# Reading a minibinder interface with HpaR

The starting design is an 88-residue minibinder that rests its second helix and fourth strand against HpaR, the homoprotocatechuate degradation operon regulator from Nocardia.

Target sequence: MAPESLTARLVTASRQLTAAVEAVLAAEQLTVDDWLVVEALAGVDELAMTDLRARTLTSAPTLSRVVDRLATRALLFREVDATDRRRVRLHLSKRGEALHRRVRPLVAEAEQAWSAARPAAEPV

Starting design: MRFVVFRQDGDDLTKLAESSDLAEVRRAVSGEENPAEVKSTEPLSQAQEIADAALDRAEALGLPDEIEFILKVISDDGNTLIELQAIA

Computed backbone of the complex, before any changes:
Amino acid sequence: MAPESLTARLVTASRQLTAAVEAVLAAEQLTVDDWLVVEALAGVDELAMTDLRARTLTSAPTLSRVVDRLATRALLFREVDATDRRRVRLHLSKRGEALHRRVRPLVAEAEQAWSAARPAAEPV
Amino acid sequence: MRFVVFRQDGDDLTKLAESSDLAEVRRAVSGEENPAEVKSTEPLSQAQEIADAALDRAEALGLPDEIEFILKVISDDGNTLIELQAIA
Repeated sequence: MAPESLTARLVTASRQLTAAVEAVLAAEQLTVDDWLVVEALAGVDELAMTDLRARTLTSAPTLSRVVDRLATRALLFREVDATDRRRVRLHLSKRGEALHRRVRPLVAEAEQAWSAARPAAEPV
Repeated sequence: MRFVVFRQDGDDLTKLAESSDLAEVRRAVSGEENPAEVKSTEPLSQAQEIADAALDRAEALGLPDEIEFILKVISDDGNTLIELQAIA
């Protein structure tokens, strides 16, 4: 087989990392997209939906489904903008913050294990 | 300013509390006789603490996932300053 292109290497690395983290997240009934949103909201007072999209690089339809799923689990609150009710800001709830504190080290462990198992000569 | 909390169960909208007395709202929402004092002076933080109390109560009672809490902070002029929505 010819050496993989840079695109193929990055896509493959991304899929492998996602798989490594998914097992950890599945125990908490989270997808990777769910986790990216939780992590983006952690440590901040609030984020507008547009800022959240920019931070997670997640399509608007996908982000909407993730936010709905997290809200239904009581992990975040929606704040409706007083001047434009279509604009929404997001906040982690107390439960969402506790989830982040519990899960973050588990994700980090999976990331370290993945990193340690990768061939040293294969860039990402 | 005053705090108003609604619970929405499908089409059924129930007002749980409305008061300028934050302790009264916290008691009504949490179901606790002497709940922890809300210490923040920032209205958004106060609203978040009330919303968290409502979610904790809903979990303790085993309420369905679709129950929504709507919390509003209303100015003396009657304008809504903050509206939070939390699903149990």

On the binder's helix, Gln48, Ala51, Asp52 and Leu55 gather around target Phe77, while Asp56 and Glu59 form salt bridges with target Lys94 and Arg95. On the binder's strand, Glu83 and Gln85 make backbone hydrogen bonds with target Val80 and Arg78.

All structures and effects are computed rather than measured, each effect coming from a comparison of predicted interfaces. Every design mutates the current lead, the best binder so far.

## The helix and strand around target Phe77

Design 1. What happens when Leu55 to Ser is combined with Leu84 to Phe?

Result: The pair is disfavored by the calculation. Leu55 lay against target Ala74 and Phe77, and Leu84 against target Glu79, but the variant cannot be placed reliably. Small, polar serine may leave the hydrophobic patch uncovered, although either mutation could be responsible.

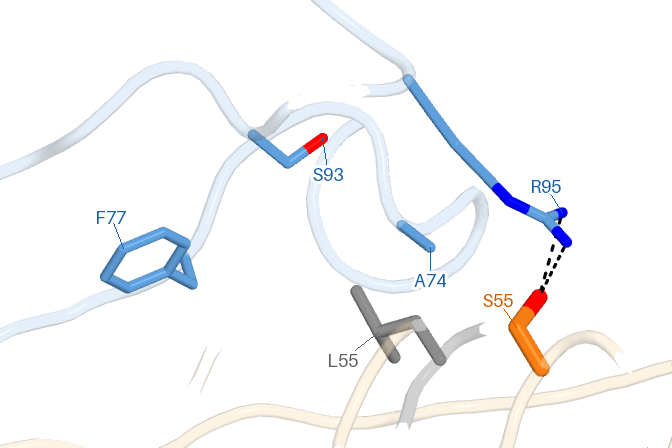
Leu55 to Ser near target Ala74 and Phe77, with the old side chain gray, the new one orange and target residues blue. In every panel, a dashed line is a polar contact in that particular model; the text counts only contacts that most of the models share.

Design 2. How do Glu49 to Asp and Ala88 to Asp fare?

Result: This design is inferior by the score, and its position on the target is uncertain. Glu49 had no lasting contact and Ala88 only grazed target Thr72 and Ala74, so the old contacts do not explain the decline.

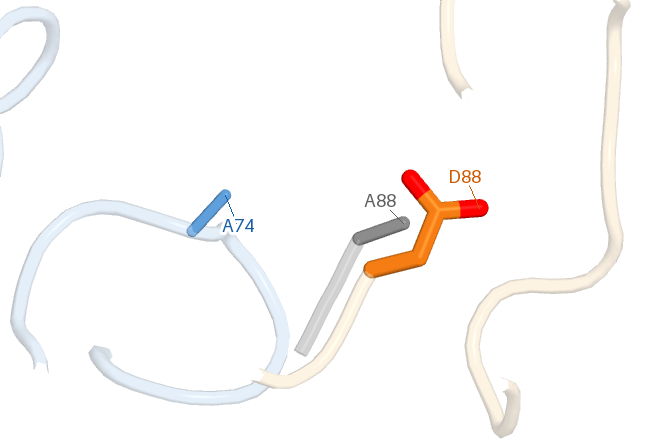
Ala88 to Asp beside target Ala74.

Design 3. What follows from Asp52 to Leu with Leu55 to Phe?

Result: The variant is a poorer predicted binder, with no dependable docking arrangement. Both original residues touched target Phe77, and Asp52 also hydrogen-bonded to the backbone of target Lys94. A leucine side chain cannot make that bond, and phenylalanine may crowd the patch.

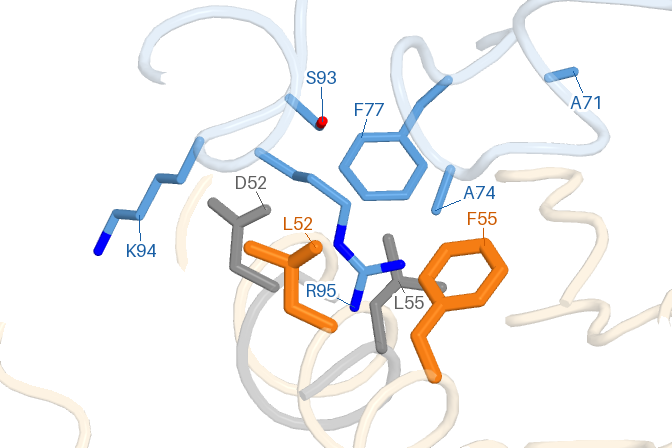
Asp52 to Leu and Leu55 to Phe near target Ala74, Phe77 and Lys94.

Design 4. What is the effect of Ala51 to Trp and Glu83 to Trp?

Result: The calculation disfavors them and finds no convincing placement. Ala51 sat against target Phe77, where tryptophan may be too large. Glu83 formed a salt bridge with target Arg85, which an uncharged ring cannot reproduce.

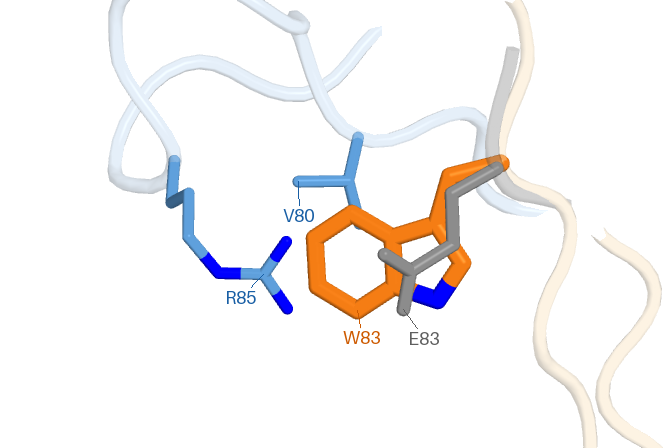
Glu83 to Trp, overlaid on the lead's pose, with target Val80 and Arg85.

Design 5. How does Asp52 to Tyr perform alongside Asp65 to Thr?

Result: By the score it is inferior, so the starting design remains the current lead. The variant's binding geometry is unresolved. Since Asp65 had no stable contact, losing the Asp52 bond to target Lys94 is the likelier cause, though it is not isolated here.

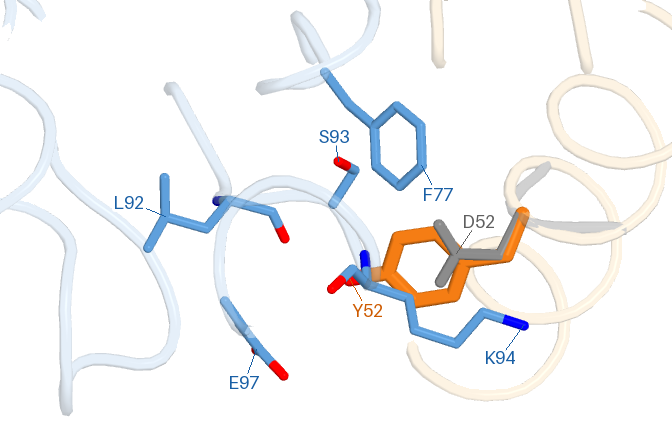
Asp52 to Tyr, overlaid on the lead's pose, near target Phe77 and Lys94.

Design 6. What does Gln48 to Lys do alone?

Result: It gives a far better predicted binder, which becomes the current lead. Glutamine touched target Phe77 and hydrogen-bonded to target His91, whereas lysine packs against both rings. Its flexible hydrocarbon stem may fit them better, and its charge may suit nearby target Asp45, although no salt bridge appears.

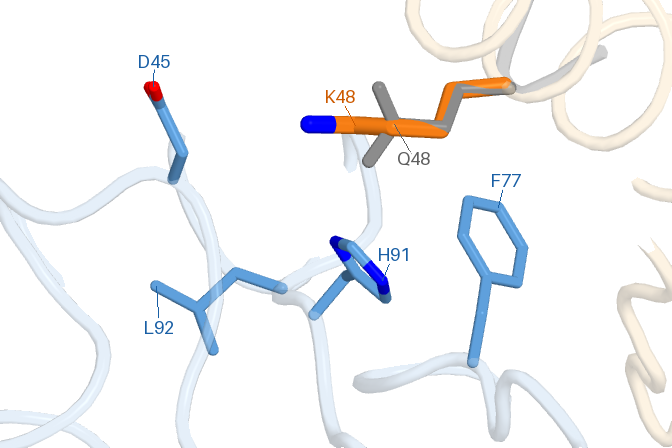
Gln48 to Lys among target Asp45, Phe77 and His91.

## The strand and its neighbors

Design 7. With Lys48 in place, what do Asp65 to Ser and Ile87 to Asn do?

Result: The calculation favors the pair, and both join the current lead. Ser65 meets target Thr72, a contact aspartate lacked, while Asn87 keeps isoleucine's contacts with target Ala71 and Thr72. Neutral polar groups may suit this edge, but neither mutation can be credited alone.

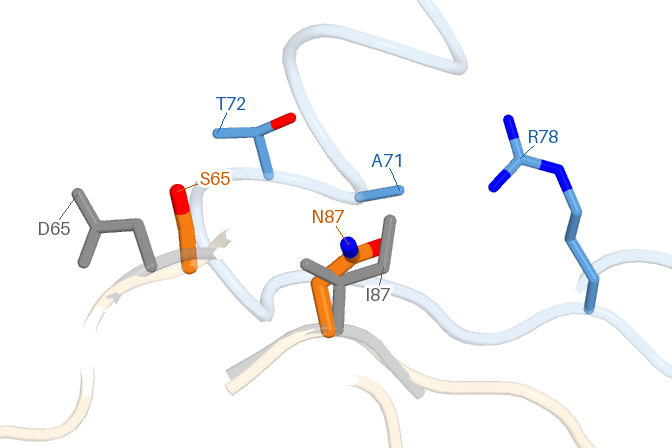
Asp65 to Ser and Ile87 to Asn near target Ala71, Thr72 and Arg78.

Design 8. How do Lys48 to Thr and Glu83 to Asp compare with the current lead?

Result: They are far inferior by the score. Thr48 touches target Phe77 but no longer His91. Asp83 keeps the backbone bond to target Val80 but loses the salt bridge to target Arg85. Both side chains are shorter, which suggests that reach matters.

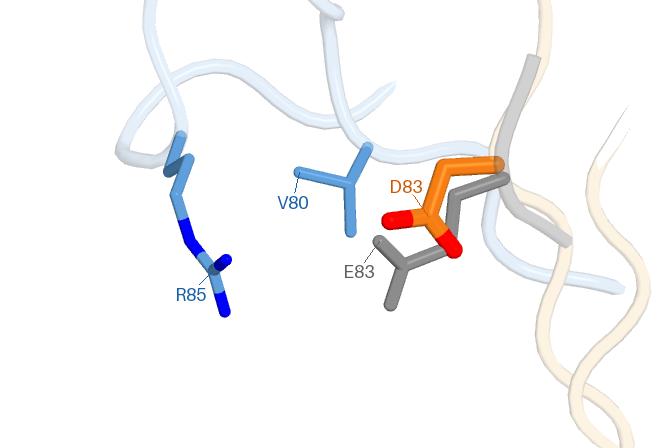
Glu83 to Asp with target Val80 and Arg85.

Design 9. What about Lys48 to Arg with Leu81 to Tyr?

Result: Predicted binding is poorer. Arg48 keeps both ring contacts and adds salt bridges to target Asp45, Glu46 and Glu79, while binder Leu44 and Leu84 gain packing. Residue 81 only brushes target Ala82 in either form. The contacts leave the decline unexplained, and show that extra interactions need not improve a design.

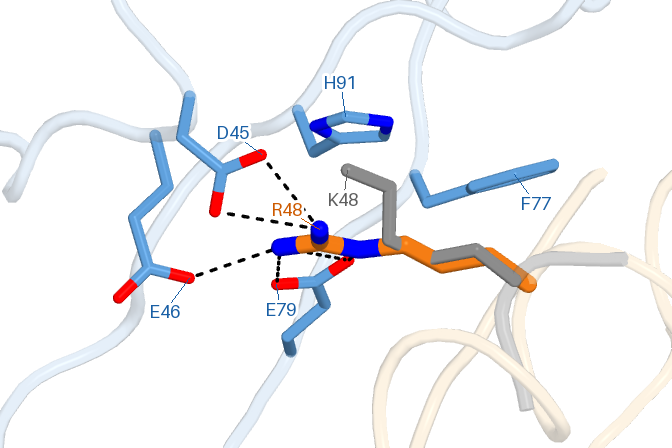
Lys48 to Arg among target Asp45, Glu46, Phe77, Glu79 and His91.

Design 10. Where do Gln85 to Val and Ala88 to Val rank?

Result: This design is disfavored by the calculation. Val85 retains the backbone bond to target Arg78 but loses packing with target Val80, perhaps because it is shorter. Residue 88 stays marginal. Binder Asn87 gains a hydrogen bond to target Arg78, yet both it and Ser65 lose touch with target Thr72.

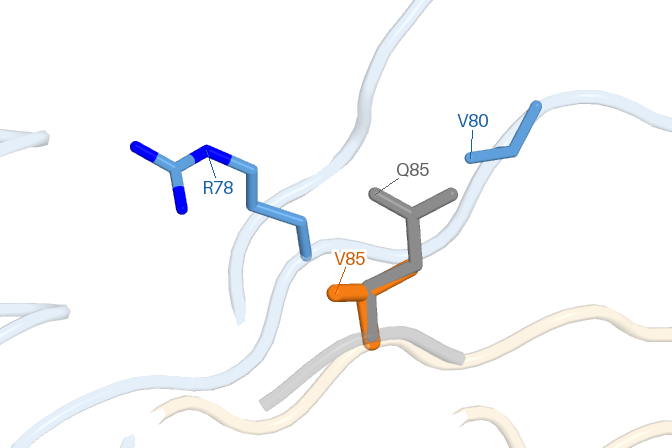
Gln85 to Val with target Arg78 and Val80.

## The binder's helices and the adjoining strand

Design 11. What does Asp52 to Leu do by itself?

Result: It yields a much poorer predicted binder with no trustworthy placement. In the current lead, Asp52 contacts target Phe77, Ser93 and Lys94 and hydrogen-bonds to the Lys94 backbone. Leucine is similar in shape but nonpolar, suggesting that this bond anchors the helix.

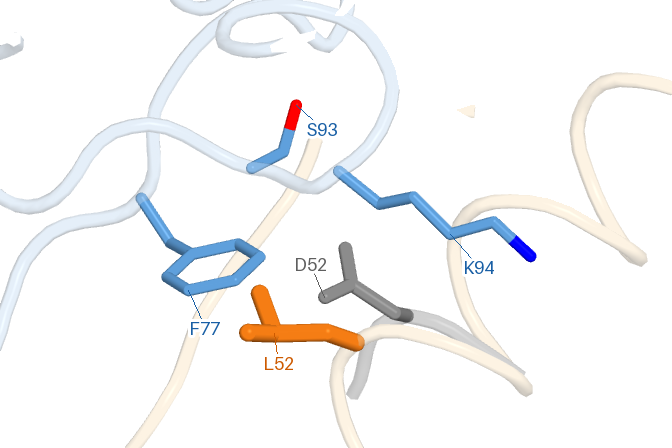
Asp52 to Leu, overlaid on the lead's pose, with target Phe77, Ser93 and Lys94.

Design 12. How does Leu22 to Pro fare?

Result: The score is essentially unchanged, and the mutation is not kept. Proline often disturbs helices, but this position in the binder's first helix makes no sustained target contact with either side chain.

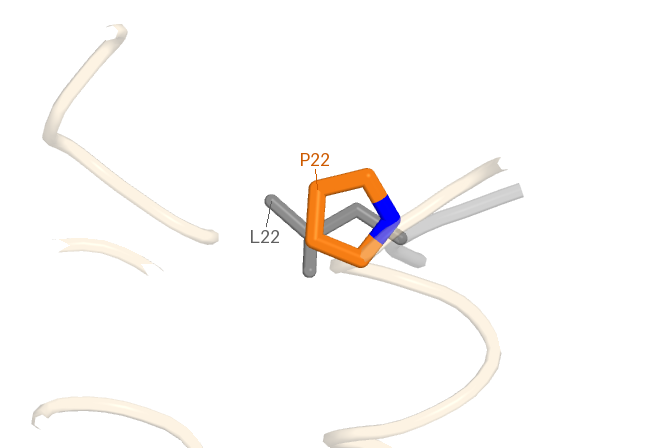
Leu22 to Pro, with no target residue close enough to draw.

Design 13. What comes of Lys48 to Tyr and Glu83 to Val?

Result: The calculation strongly disfavors them. Tyr48 keeps both ring contacts and hydrogen-bonds to target Glu46, but binder Leu44 loses target His91. Val83 keeps only its backbone bond, giving up packing with target Val80 and the salt bridge to target Arg85. These losses may outweigh the new bond.

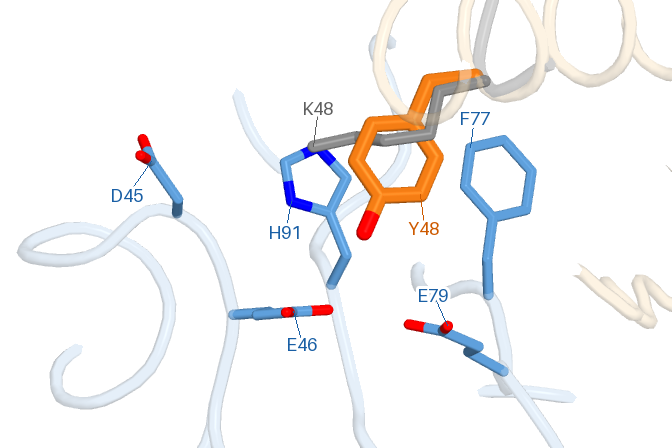
Lys48 to Tyr near target Glu46, Phe77 and His91.

Design 14. What is the effect of Asp56 to Glu?

Result: The design scores about level with the current lead, which stays. The salt bridge to target Lys94 disappears and Glu56 finds no regular partner, so that bridge probably contributes little.

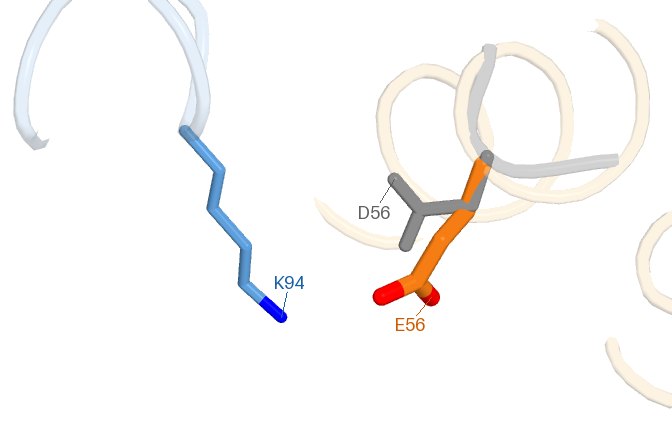
Asp56 to Glu with target Lys94.

Design 15. How do Ala51 to Met and Gln85 to Tyr perform together?

Result: The design is superior by the score and becomes the current lead. Met51 offers target Phe77 a larger, flexible nonpolar surface. Tyr85 preserves glutamine's contacts and adds a hydrogen bond to target Arg85. Either change might explain the gain, which comes despite lost packing of binder Leu55 on target Ala74 and binder Glu83 on target Val80.

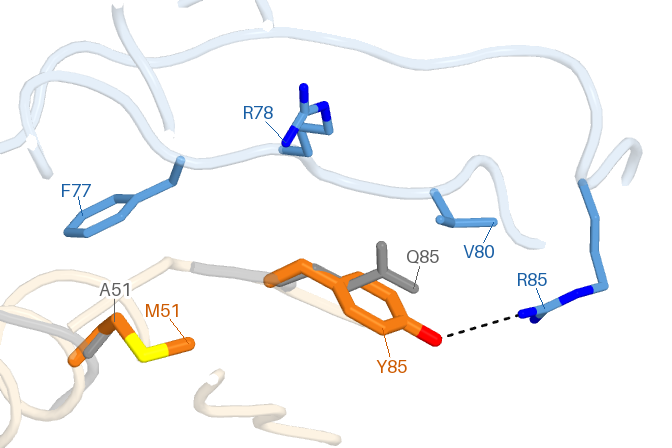
Ala51 to Met and Gln85 to Tyr with target Phe77, Arg78, Val80 and Arg85.

Design 16. What happens with Met51 to Phe and Asp52 to Val?

Result: Predicted binding is far poorer, and the complex cannot be modelled with confidence. Valine removes the side chain that bonded to the backbone of target Lys94, echoing Asp52 to Leu. A rigid ring at position 51 may also fit poorly against target Phe77.

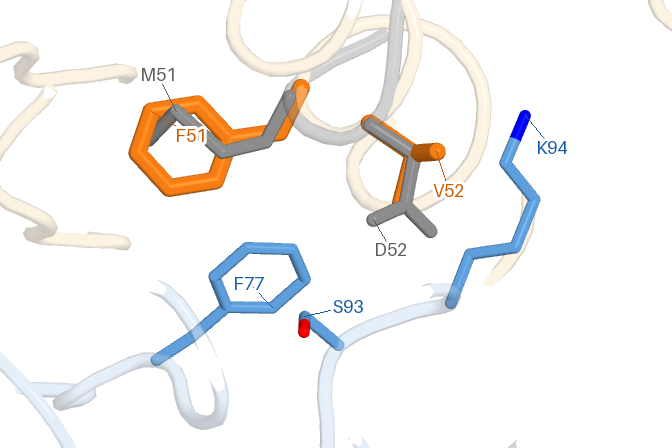
Met51 to Phe and Asp52 to Val, overlaid on the lead's pose, with target Phe77, Ser93 and Lys94.

## The whole interface

Design 15 is the best overall, a far better predicted binder than the start, with a confidently modelled interface. It carries Gln48 to Lys, Ala51 to Met, Asp65 to Ser, Gln85 to Tyr and Ile87 to Asn.

Final design: MRFVVFRQDGDDLTKLAESSDLAEVRRAVSGEENPAEVKSTEPLSQAKEIMDAALDRAEALGLPSEIEFILKVISDDGNTLIELYANA

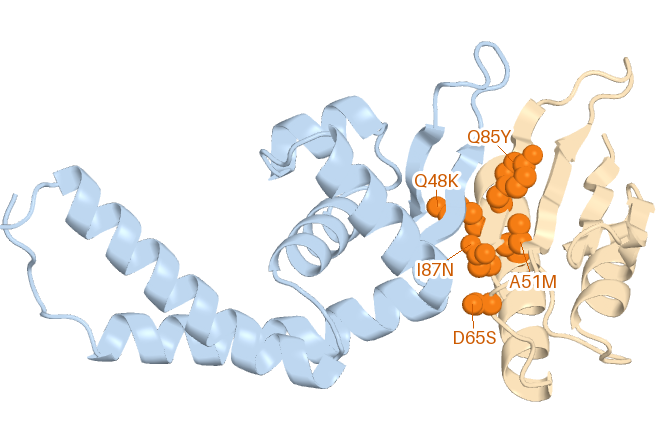
The final complex, with the target pale blue, the binder pale orange and side chains that differ from the start as orange spheres.

The predictions favor a binder helix that surrounds target Phe77. The clearest evidence, from single mutations, supports Lys48 lying across target Phe77 and His91, and Asp52 bonding to the backbone of target Lys94. Nonpolar Met51 and Leu55 complete the binder's side of that patch.

Along the binder's strand, the predictions favor backbone pairing with target Arg78 and Val80, with Glu83 and Tyr85 long and polar enough to engage target Arg85. Neutral, polar Ser65 and Asn87 appear to suit the edge at target Thr72. These preferences rest on paired mutations and are less certain.

The calculations argue most clearly against a hydrophobic replacement for binder Asp52. Designs that replace Glu83 or Leu55, put an aromatic ring at position 51, or exchange Lys48 for Thr, Arg or Tyr are also disfavored, though each carries a second mutation.